User: A phenylalanine on a loop is the only aromatic residue at this mostly helical site on the ribonuclease P protein component from Bacteroides sp.

The target is: MSTKQTLSKDERLKSSLGIEDLLKNGHTESGFPLKIFWSYSGDSRQKSPVRVAVLVPRRKFKRAVDRNLMKRRIREAYRLNKNLIYEPLAERNLNISLIILFLSDEFISFERLESGMQVLLLRLVKKLS

The starting minibinder is: NKEEEKERLRKEFKEQVNYIKELVIAMVILIMMALKKYGPNSEEAKKKVKEIIKKFKKVLEEEFDKLAEILLKLLQ

Co-folded model of the target and the binder:
């Protein structure tokens, strides 16, 4: 039986102030169709190595159903690949907050979305202390 | 402005080459993780490796097409 990769409530970044701060002050990496913002977490209550939020801007996707669909697909791509960063973070005893921003104004195939995710997560690993 | 456009295209070319390199590296890492997870001689590992290669082959083909487009603009 393969390891289940699910996003729990402990893995979600929900604080609006935390999201706003990360967008303003976080480290960034871009690779179409995605951009990431991240920073080390000092929150002693964080139980997961990563708290993640996915953003799909209204400006690019005006219908809420389309935005929610893209959010679900981006979360799925992340969920399937989060171990790319969980293992390095655990080895270094680090925790982060992460925002994944969708840059496209069109739907992107899951294959392209996932490979873009994999590249960006590996870039993040290269930038860890 | 024509020289500015060529400089922008040269930067875009370098960024595209780097992205293609990163895709290949990601593919290799994922293959190694699959071999470690399932065992290098297992049927599960072989199936997963084939899936990884097939996906990245399709993505890389698209990225090489983009690289060709940049090169054609630079040669004008």
């Amino acid at each position: 039986m393969s390891t289940k990769q699910t996003l729990s409530k402990d893995e979600r970044l929900k604080s609006s102030l935390g999201i706003e701060d990360l967008l303003k002050n976080g480290h960034t990496e871009s690779g179409f169709p995605l951009k990431i913002f991240w920073s080390y977490s000092g929150d002693s209550r964080q139980k997961s190595p990563v708290r993640v939020a996915v953003l799909v801007p209204r400006r690019k996707f005006k219908r809420a159903v389309d935005r929610n669909l893209m959010k679900r697909r981006i979360r799925e791509a992340y969920r399937l690949n989060k171990n790319l960063i969980y293992e390095p973070l655990a080895e270094r005893n680090l925790n982060i907050s992460l925002i994944i921003l969708f840059l496209s104004d069109e739907f992107i195939s899951f294959e392209r979305l996932e490979s873009g995710m994999q590249v960006l997560l590996l870039r993040l690993v290269k930038k860890l202390s | 402005n024509k020289e500015e456009e060529k400089e922008r295209l040269r930067k875009e070319f370098k960024e595209q080459v780097n992205y293609i390199k990163e895709l290949v590296i990601a593919m290799v890492i994922l293959i190694m993780m699959a071999l470690k997870k399932y065992g290098p001689n297992s049927e599960e590992a072989k199936k997963k490796v084939k899936e990884i290669i097939k996906k990245f082959k399709k993505v890389l083909e698209e990225e090489f097409d983009k690289l060709a487009e940049i090169l054609l603009k630079l040669l004008q």

How do they meet?

Expert: Every structure and outcome here is computed, and none is measured. The binder's first helix lies against target Leu84, Gln118, Val119, Leu122 and Arg123. Its second covers target Ser115 and forms salt bridges with target Glu111, Arg112 and Glu114.

User: The first step edits the binder with Q16H, M27Q and F56N. Its Gln16 and Met27 have no steady target contact, and its Phe56 grazes target Gln118. Any binding benefit?

Expert: Yes, a predicted benefit, and all three carry forward. Binder Asn56, on the second helix, hydrogen-bonds to target Ser115 and Gln118. An amide plausibly suits these polar partners, though no edit can take the credit alone.

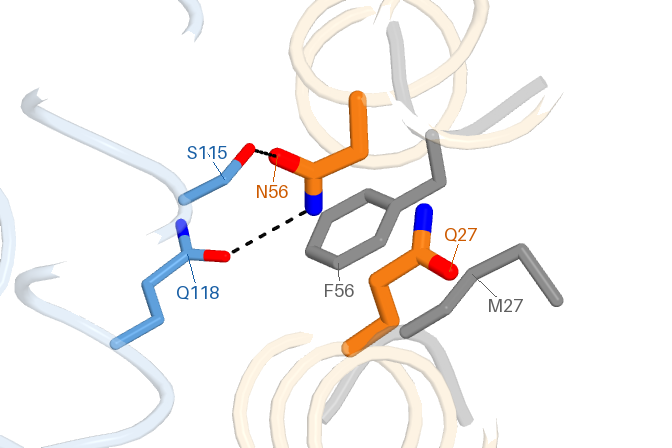
F56N and M27Q are shown with target Ser115 and Gln118, with old side chains gray, new ones orange and target residues blue. Only one of the repeated predictions is pictured each time, with dashes for its possible hydrogen bonds; a bond that most other predictions lack is treated as absent in the text.

User: Binder Lys55, on the second helix, forms a salt bridge with target Glu114. Summarise what K55L does to binding.

Expert: Predicted binding is reduced, so the edit is dropped. Leucine still touches target Glu114 but cannot pair with its charge, which may explain the loss.

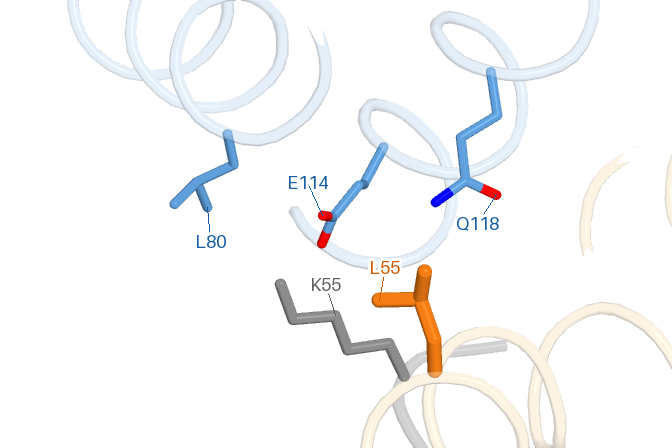
K55L is shown with target Leu80, Glu114 and Gln118.

User: L30F, K55L, N56K and E63H come together. The old residues meet, respectively, target Leu84 and Gln118; Glu114; Ser115 and Gln118; and Arg112. Does this bind better?

Expert: No, it is predicted to be far worse, with no reliable placement on the target. Losing two salt bridges while adding bulk could be responsible, but the causes cannot be separated.

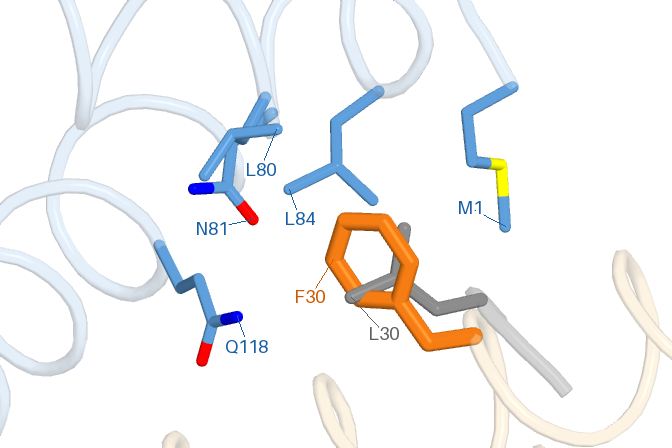
L30F is shown with target Met1, Leu80, Asn81, Leu84 and Gln118.

User: Next are E15I, Y19F and I29E on the first helix, plus K55L. Binder Glu15 has no steady partner, while Tyr19, Ile29 and Lys55 meet target Val119, Leu84 and Glu114, respectively. Would this bind less well than the best design so far?

Expert: No, it is expected to bind better, and all four are kept. Binder Ile15 reaches target Phe32, binder Phe19 rests on target Arg112, Ser115 and Gly116, and binder Leu55 on target Glu111 and Glu114. Salt bridges join binder Glu29 to target Lys126 and binder Lys37 to target Glu87. Since K55L hurts alone, the other edits probably offset it.

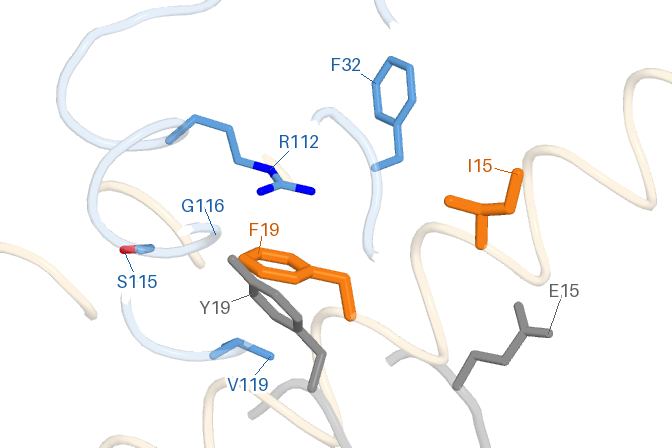
Y19F and E15I are shown with target Phe32, Arg112, Ser115, Gly116 and Val119.

User: Binder Asn41 sits in a loop, without lasting target contact. Is there any gain from N41G?

Expert: No benefit and no harm are predicted. Glycine makes no steady contact either, which likely explains this, and asparagine stays.

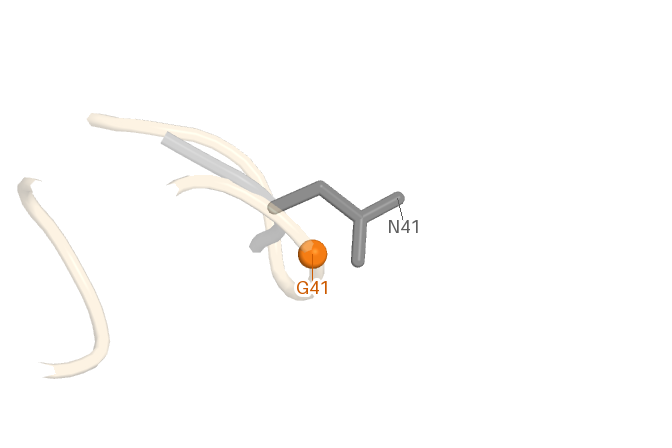
N41G is shown, with no target residue close enough to draw.

User: Binder Ala26 brushes target Val119 and Leu122, binder Lys37 pairs with target Glu87, and binder Lys58 touches target Glu111. What is the consequence of A26V, K37L and K58Y?

Expert: Greatly reduced binding is predicted. The valine sits against target Val119 and Leu122 and the tyrosine against target Glu111, but the leucine loses the bridge to target Glu87. That loss, or crowding by valine, may contribute.

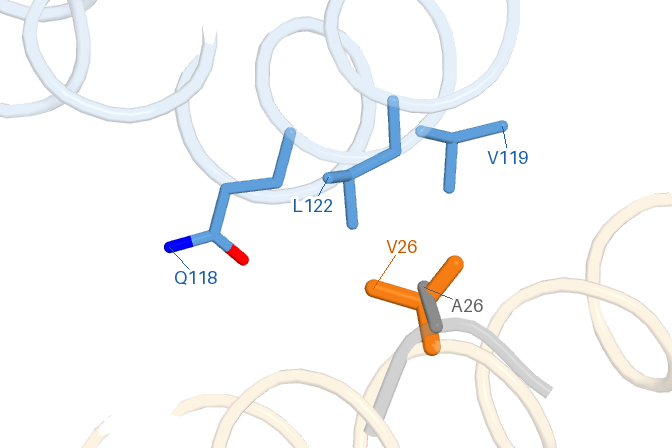
A26V is shown with target Gln118, Val119 and Leu122.

User: Binder Leu23 skims target Ser115 and Val119, binder Leu30 covers target Leu84, Gln118 and Leu122, and binder Leu55 meets target Glu111 and Glu114. Is binding better with L23R, L30Y and L55F?

Expert: No, it is computed to be far worse, and no dependable bound arrangement emerges. The larger side chains may not fit, and arginine may be hard to bury.

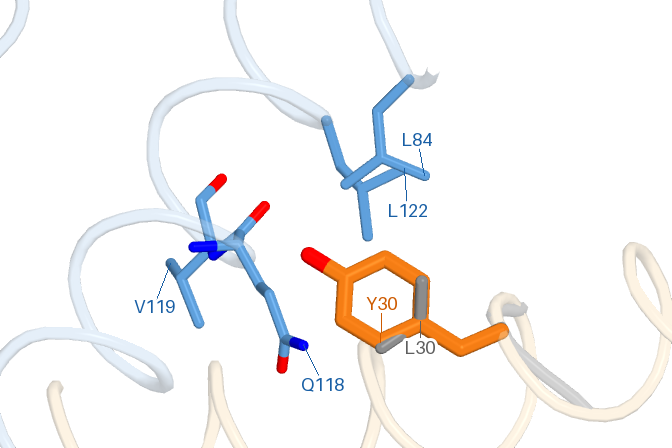
L30Y is laid onto the earlier design's pose, with target Leu84, Gln118, Val119 and Leu122.

User: E22D, L30V and E62D shorten that same binder Leu30 and two glutamates. Binder Glu22 meets target Val119 and Arg123, and binder Glu62 hydrogen-bonds to target Ser109. Would binding weaken?

Expert: Yes, it is predicted to weaken. Binder Asp22 keeps both partners, but binder Val30 retains only target Leu84, and binder Asp62 loses the hydrogen bond. Insufficient reach at those two positions is a reasonable explanation.

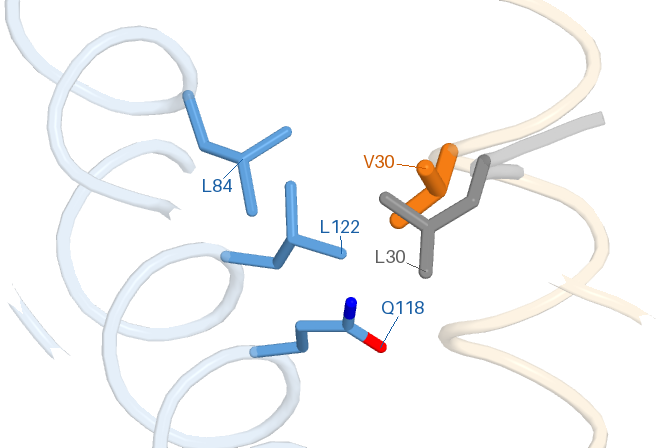
L30V is shown with target Leu84, Gln118 and Leu122.

User: Binder Leu23 has only glancing contact with target Ser115 and Val119. Any benefit from L23W?

Expert: None. It is a severe predicted liability, leaving the binder's placement uncertain. Light contact need not mean spare room, and tryptophan is probably too large here.

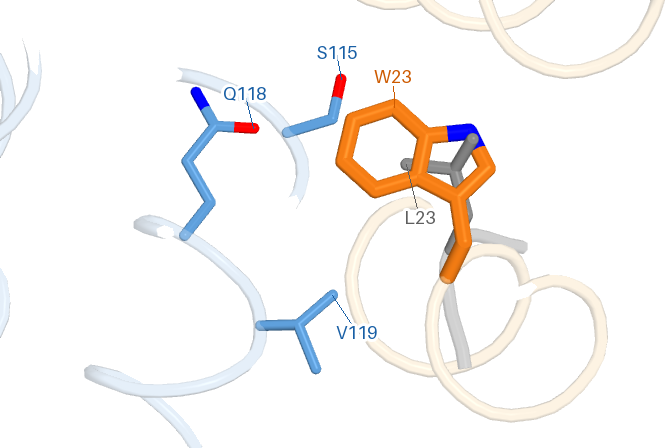
L23W is shown with target Ser115, Gln118 and Val119.

User: In the best design so far, binder Asn56 now only grazes target Ser115. Summarise the effect of N56Y.

Expert: Predicted binding is enhanced, and the edit carries forward. Tyrosine lies against target Ser115 and hydrogen-bonds to target Gln118, apparently combining a ring's surface with a polar tip. Binder His16 and Phe19 also gain contact with target Phe32, although the latter leaves target Arg112 and Ser115, and binder Glu22 loses its salt bridge.

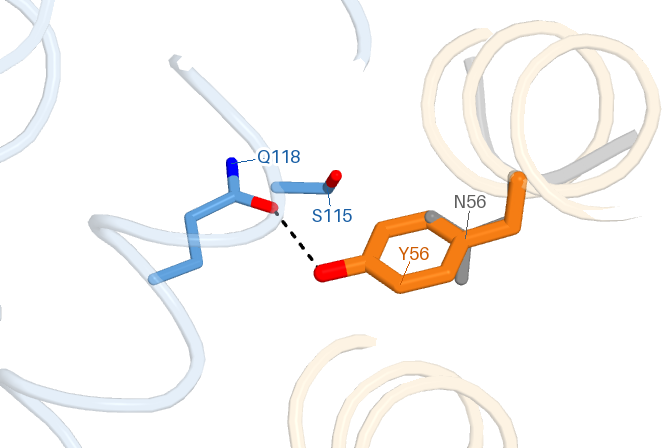
N56Y is shown with target Ser115 and Gln118.

User: Binder Val59, on the second helix, nestles among target Glu111, Arg112 and Ser115. Does V59D bind better?

Expert: No, far worse in the prediction, with no trustworthy fit to the target. Despite the nearby arginine, burying a negative charge beside target Glu111 is likely costly.

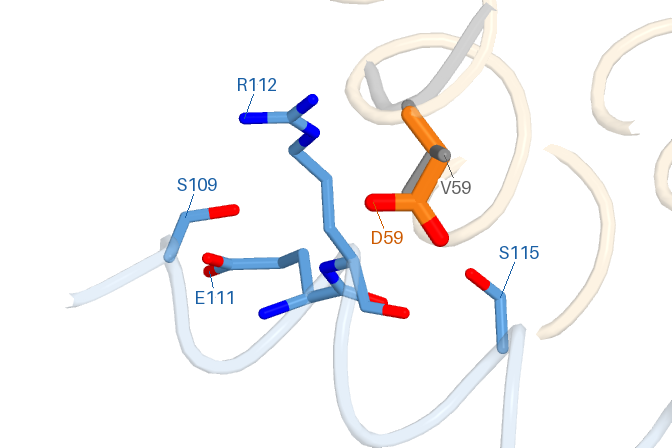
V59D is laid onto the earlier design's pose, with target Ser109, Glu111, Arg112 and Ser115.

User: Binder Glu63, a helical turn along, forms a salt bridge with target Arg112. Would E63N bind less well?

Expert: Yes, it is expected to bind far less well. The shorter, neutral asparagine hardly reaches the arginine, and binder Ile15, His16 and Phe19 all lose target Phe32. The bridge may help position this whole end of the interface.

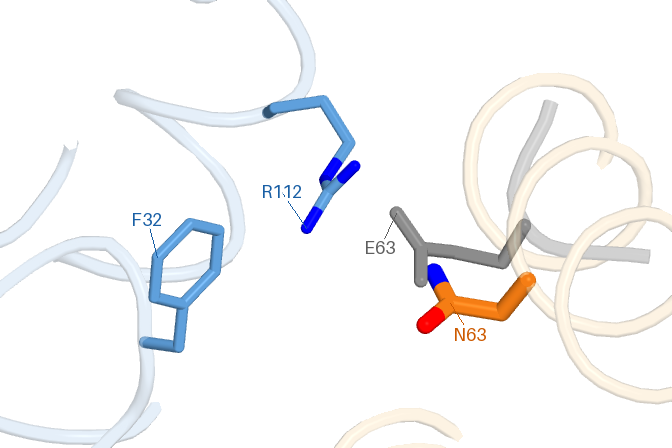
E63N is shown with target Phe32 and Arg112.

User: Binder Met33, on the first helix, rests on target Leu122. Does M33L bring any benefit?

Expert: Neither benefit nor harm is predicted, so methionine stays. Leucine only brushes target Leu84 and Leu122, suggesting that close packing here matters little.

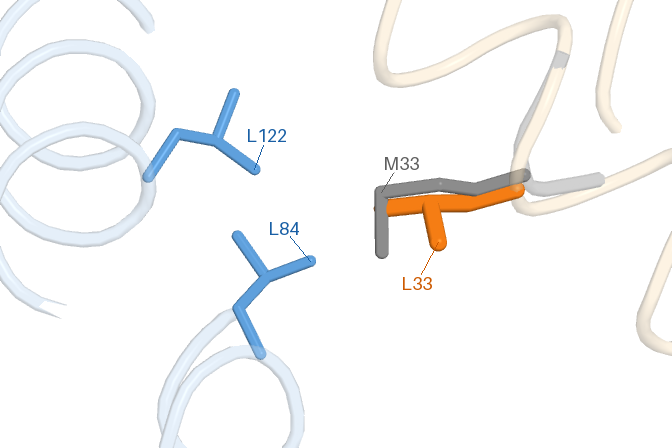
M33L is shown with target Leu84 and Leu122.

User: Binder Glu22 now touches just target Val119. What is the consequence of E22D alone?

Expert: Modelled binding is essentially unaltered, and glutamate stays. Aspartate keeps that contact and adds a salt bridge to target Arg123, without evident gain. This points to L30V or E62D in the earlier combined loss, though the background differs.

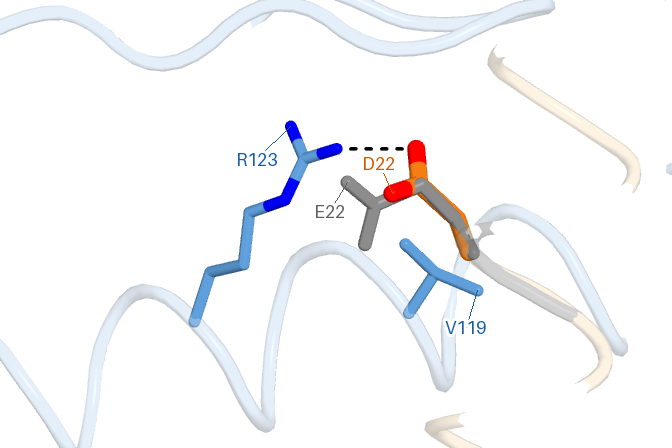
E22D is shown with target Val119 and Arg123.

User: Binder Ala68, on the second helix, has no regular target partner. Is binding better with A68K?

Expert: No, it is predicted to be about the same, probably because lysine finds no partner either. The edit is not kept.

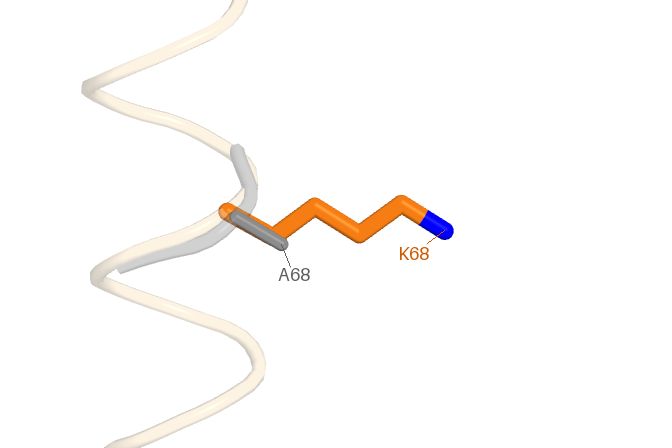
A68K is shown, with no target residue near enough to draw.

User: The next step combines I15L, F19Y, K58F and E63I. Binder Ile15 and Phe19 touch target Phe32, the latter also target Gly116, while binder Lys58 and Glu63 pair with target Glu111 and Arg112. Would this bind less well?

Expert: Yes, far less well by prediction. Binder Leu15 and Tyr19 lose target Phe32, though the tyrosine hydrogen-bonds to the backbone of target Gly116. Binder Phe58 and Ile63 touch the old partners without salt bridges. Lost charge pairing and lost aromatic contact may both contribute.

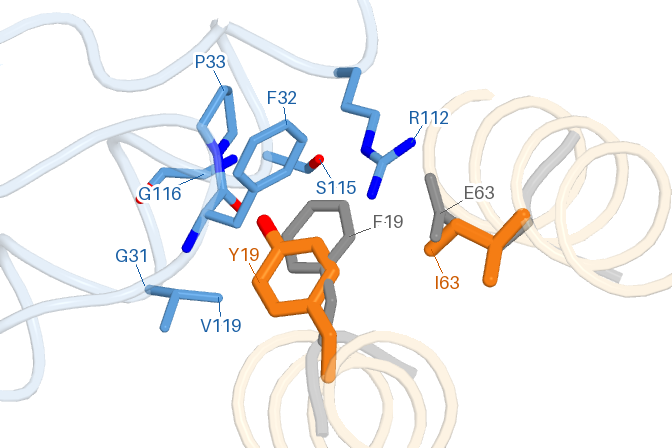
F19Y and E63I are shown with target Gly31, Phe32, Pro33, Arg112, Ser115, Gly116 and Val119.

User: F19L alone replaces the ring lying on target Phe32 and Gly116. Any binding benefit?

Expert: None, it is a large predicted liability. Leucine merely skims target Phe32 and Arg112, and binder Ile15 and His16 lose target Phe32. Being nonpolar seems insufficient, perhaps because a flat ring better covers the surface over glycine.

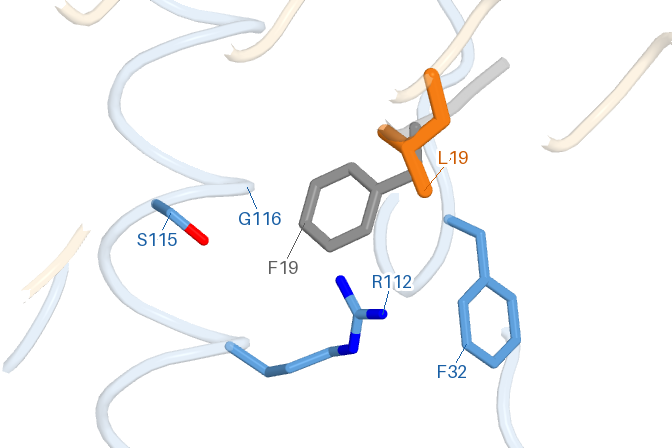
F19L is shown with target Phe32, Arg112, Ser115 and Gly116.

User: Binder Leu55 touches target Glu111, and binder Lys58 pairs with it. Binder Glu62 sits near that like charge, touches target Arg112 and hydrogen-bonds to target Ser109. Summarise the effect of L55I, K58A and E62R.

Expert: Predicted binding is sharply reduced, and the complex is too uncertain to read contacts from. Removing a salt bridge and placing a positive charge beside target Arg112 may outweigh any relief of repulsion.

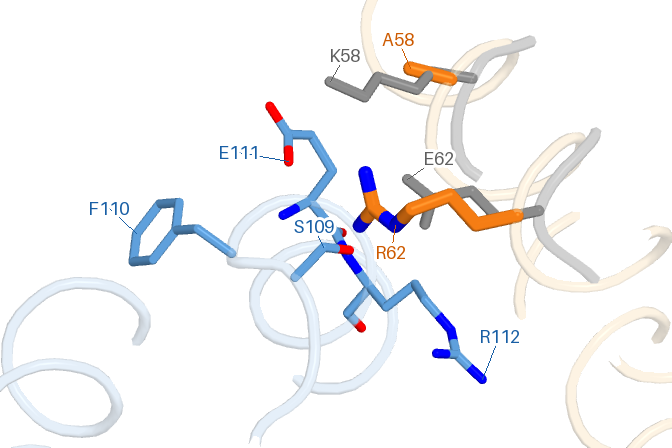
E62R and K58A are laid onto the earlier design's pose, with target Ser109, Phe110, Glu111 and Arg112.

User: Which design comes out best overall?

Expert: The one carrying E15I, Q16H, Y19F, M27Q, I29E, K55L and F56Y, the last by way of asparagine. It is predicted to bind far better than the start, with a confidently modelled interface.

Its sequence is: NKEEEKERLRKEFKIHVNFIKELVIAQVELIMMALKKYGPNSEEAKKKVKEIIKLYKKVLEEEFDKLAEILLKLLQ

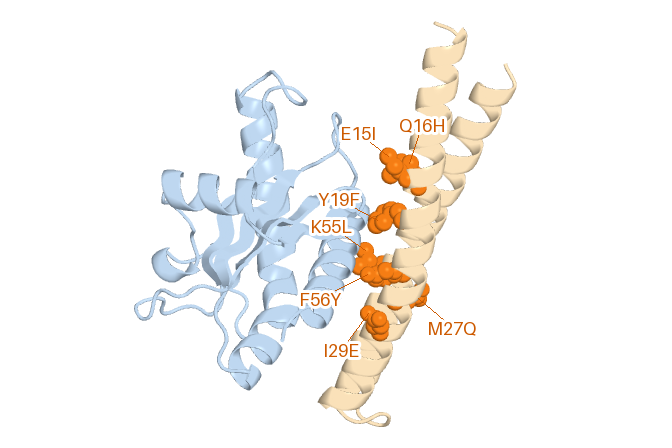
The whole final complex shows the target in pale blue and the binder in pale orange, with side chains that differ from the start as orange spheres.

User: What does this target want from a binder?

Expert: The predictions favor a closely fitted, largely nonpolar centre bordered by complementary charges. Single edits support binder Phe19 against target Phe32 and Gly116, binder Tyr56 across target Ser115 and Gln118, a compact nonpolar residue at binder position 59, and binder Glu63 paired with target Arg112.

Combined edits give weaker support to binder Ile15 beside target Phe32, binder Leu30 spanning target Leu84 and Leu122, and binder Glu29, Lys37 and Lys58 opposite target Lys126, Glu87 and Glu111, respectively. Binder positions 22, 33, 41 and 68 tolerate the edits tried. The predictions disfavor great bulk at binder position 23, a negative charge at 59, and giving up either the ring at 19 or the salt bridge at 63.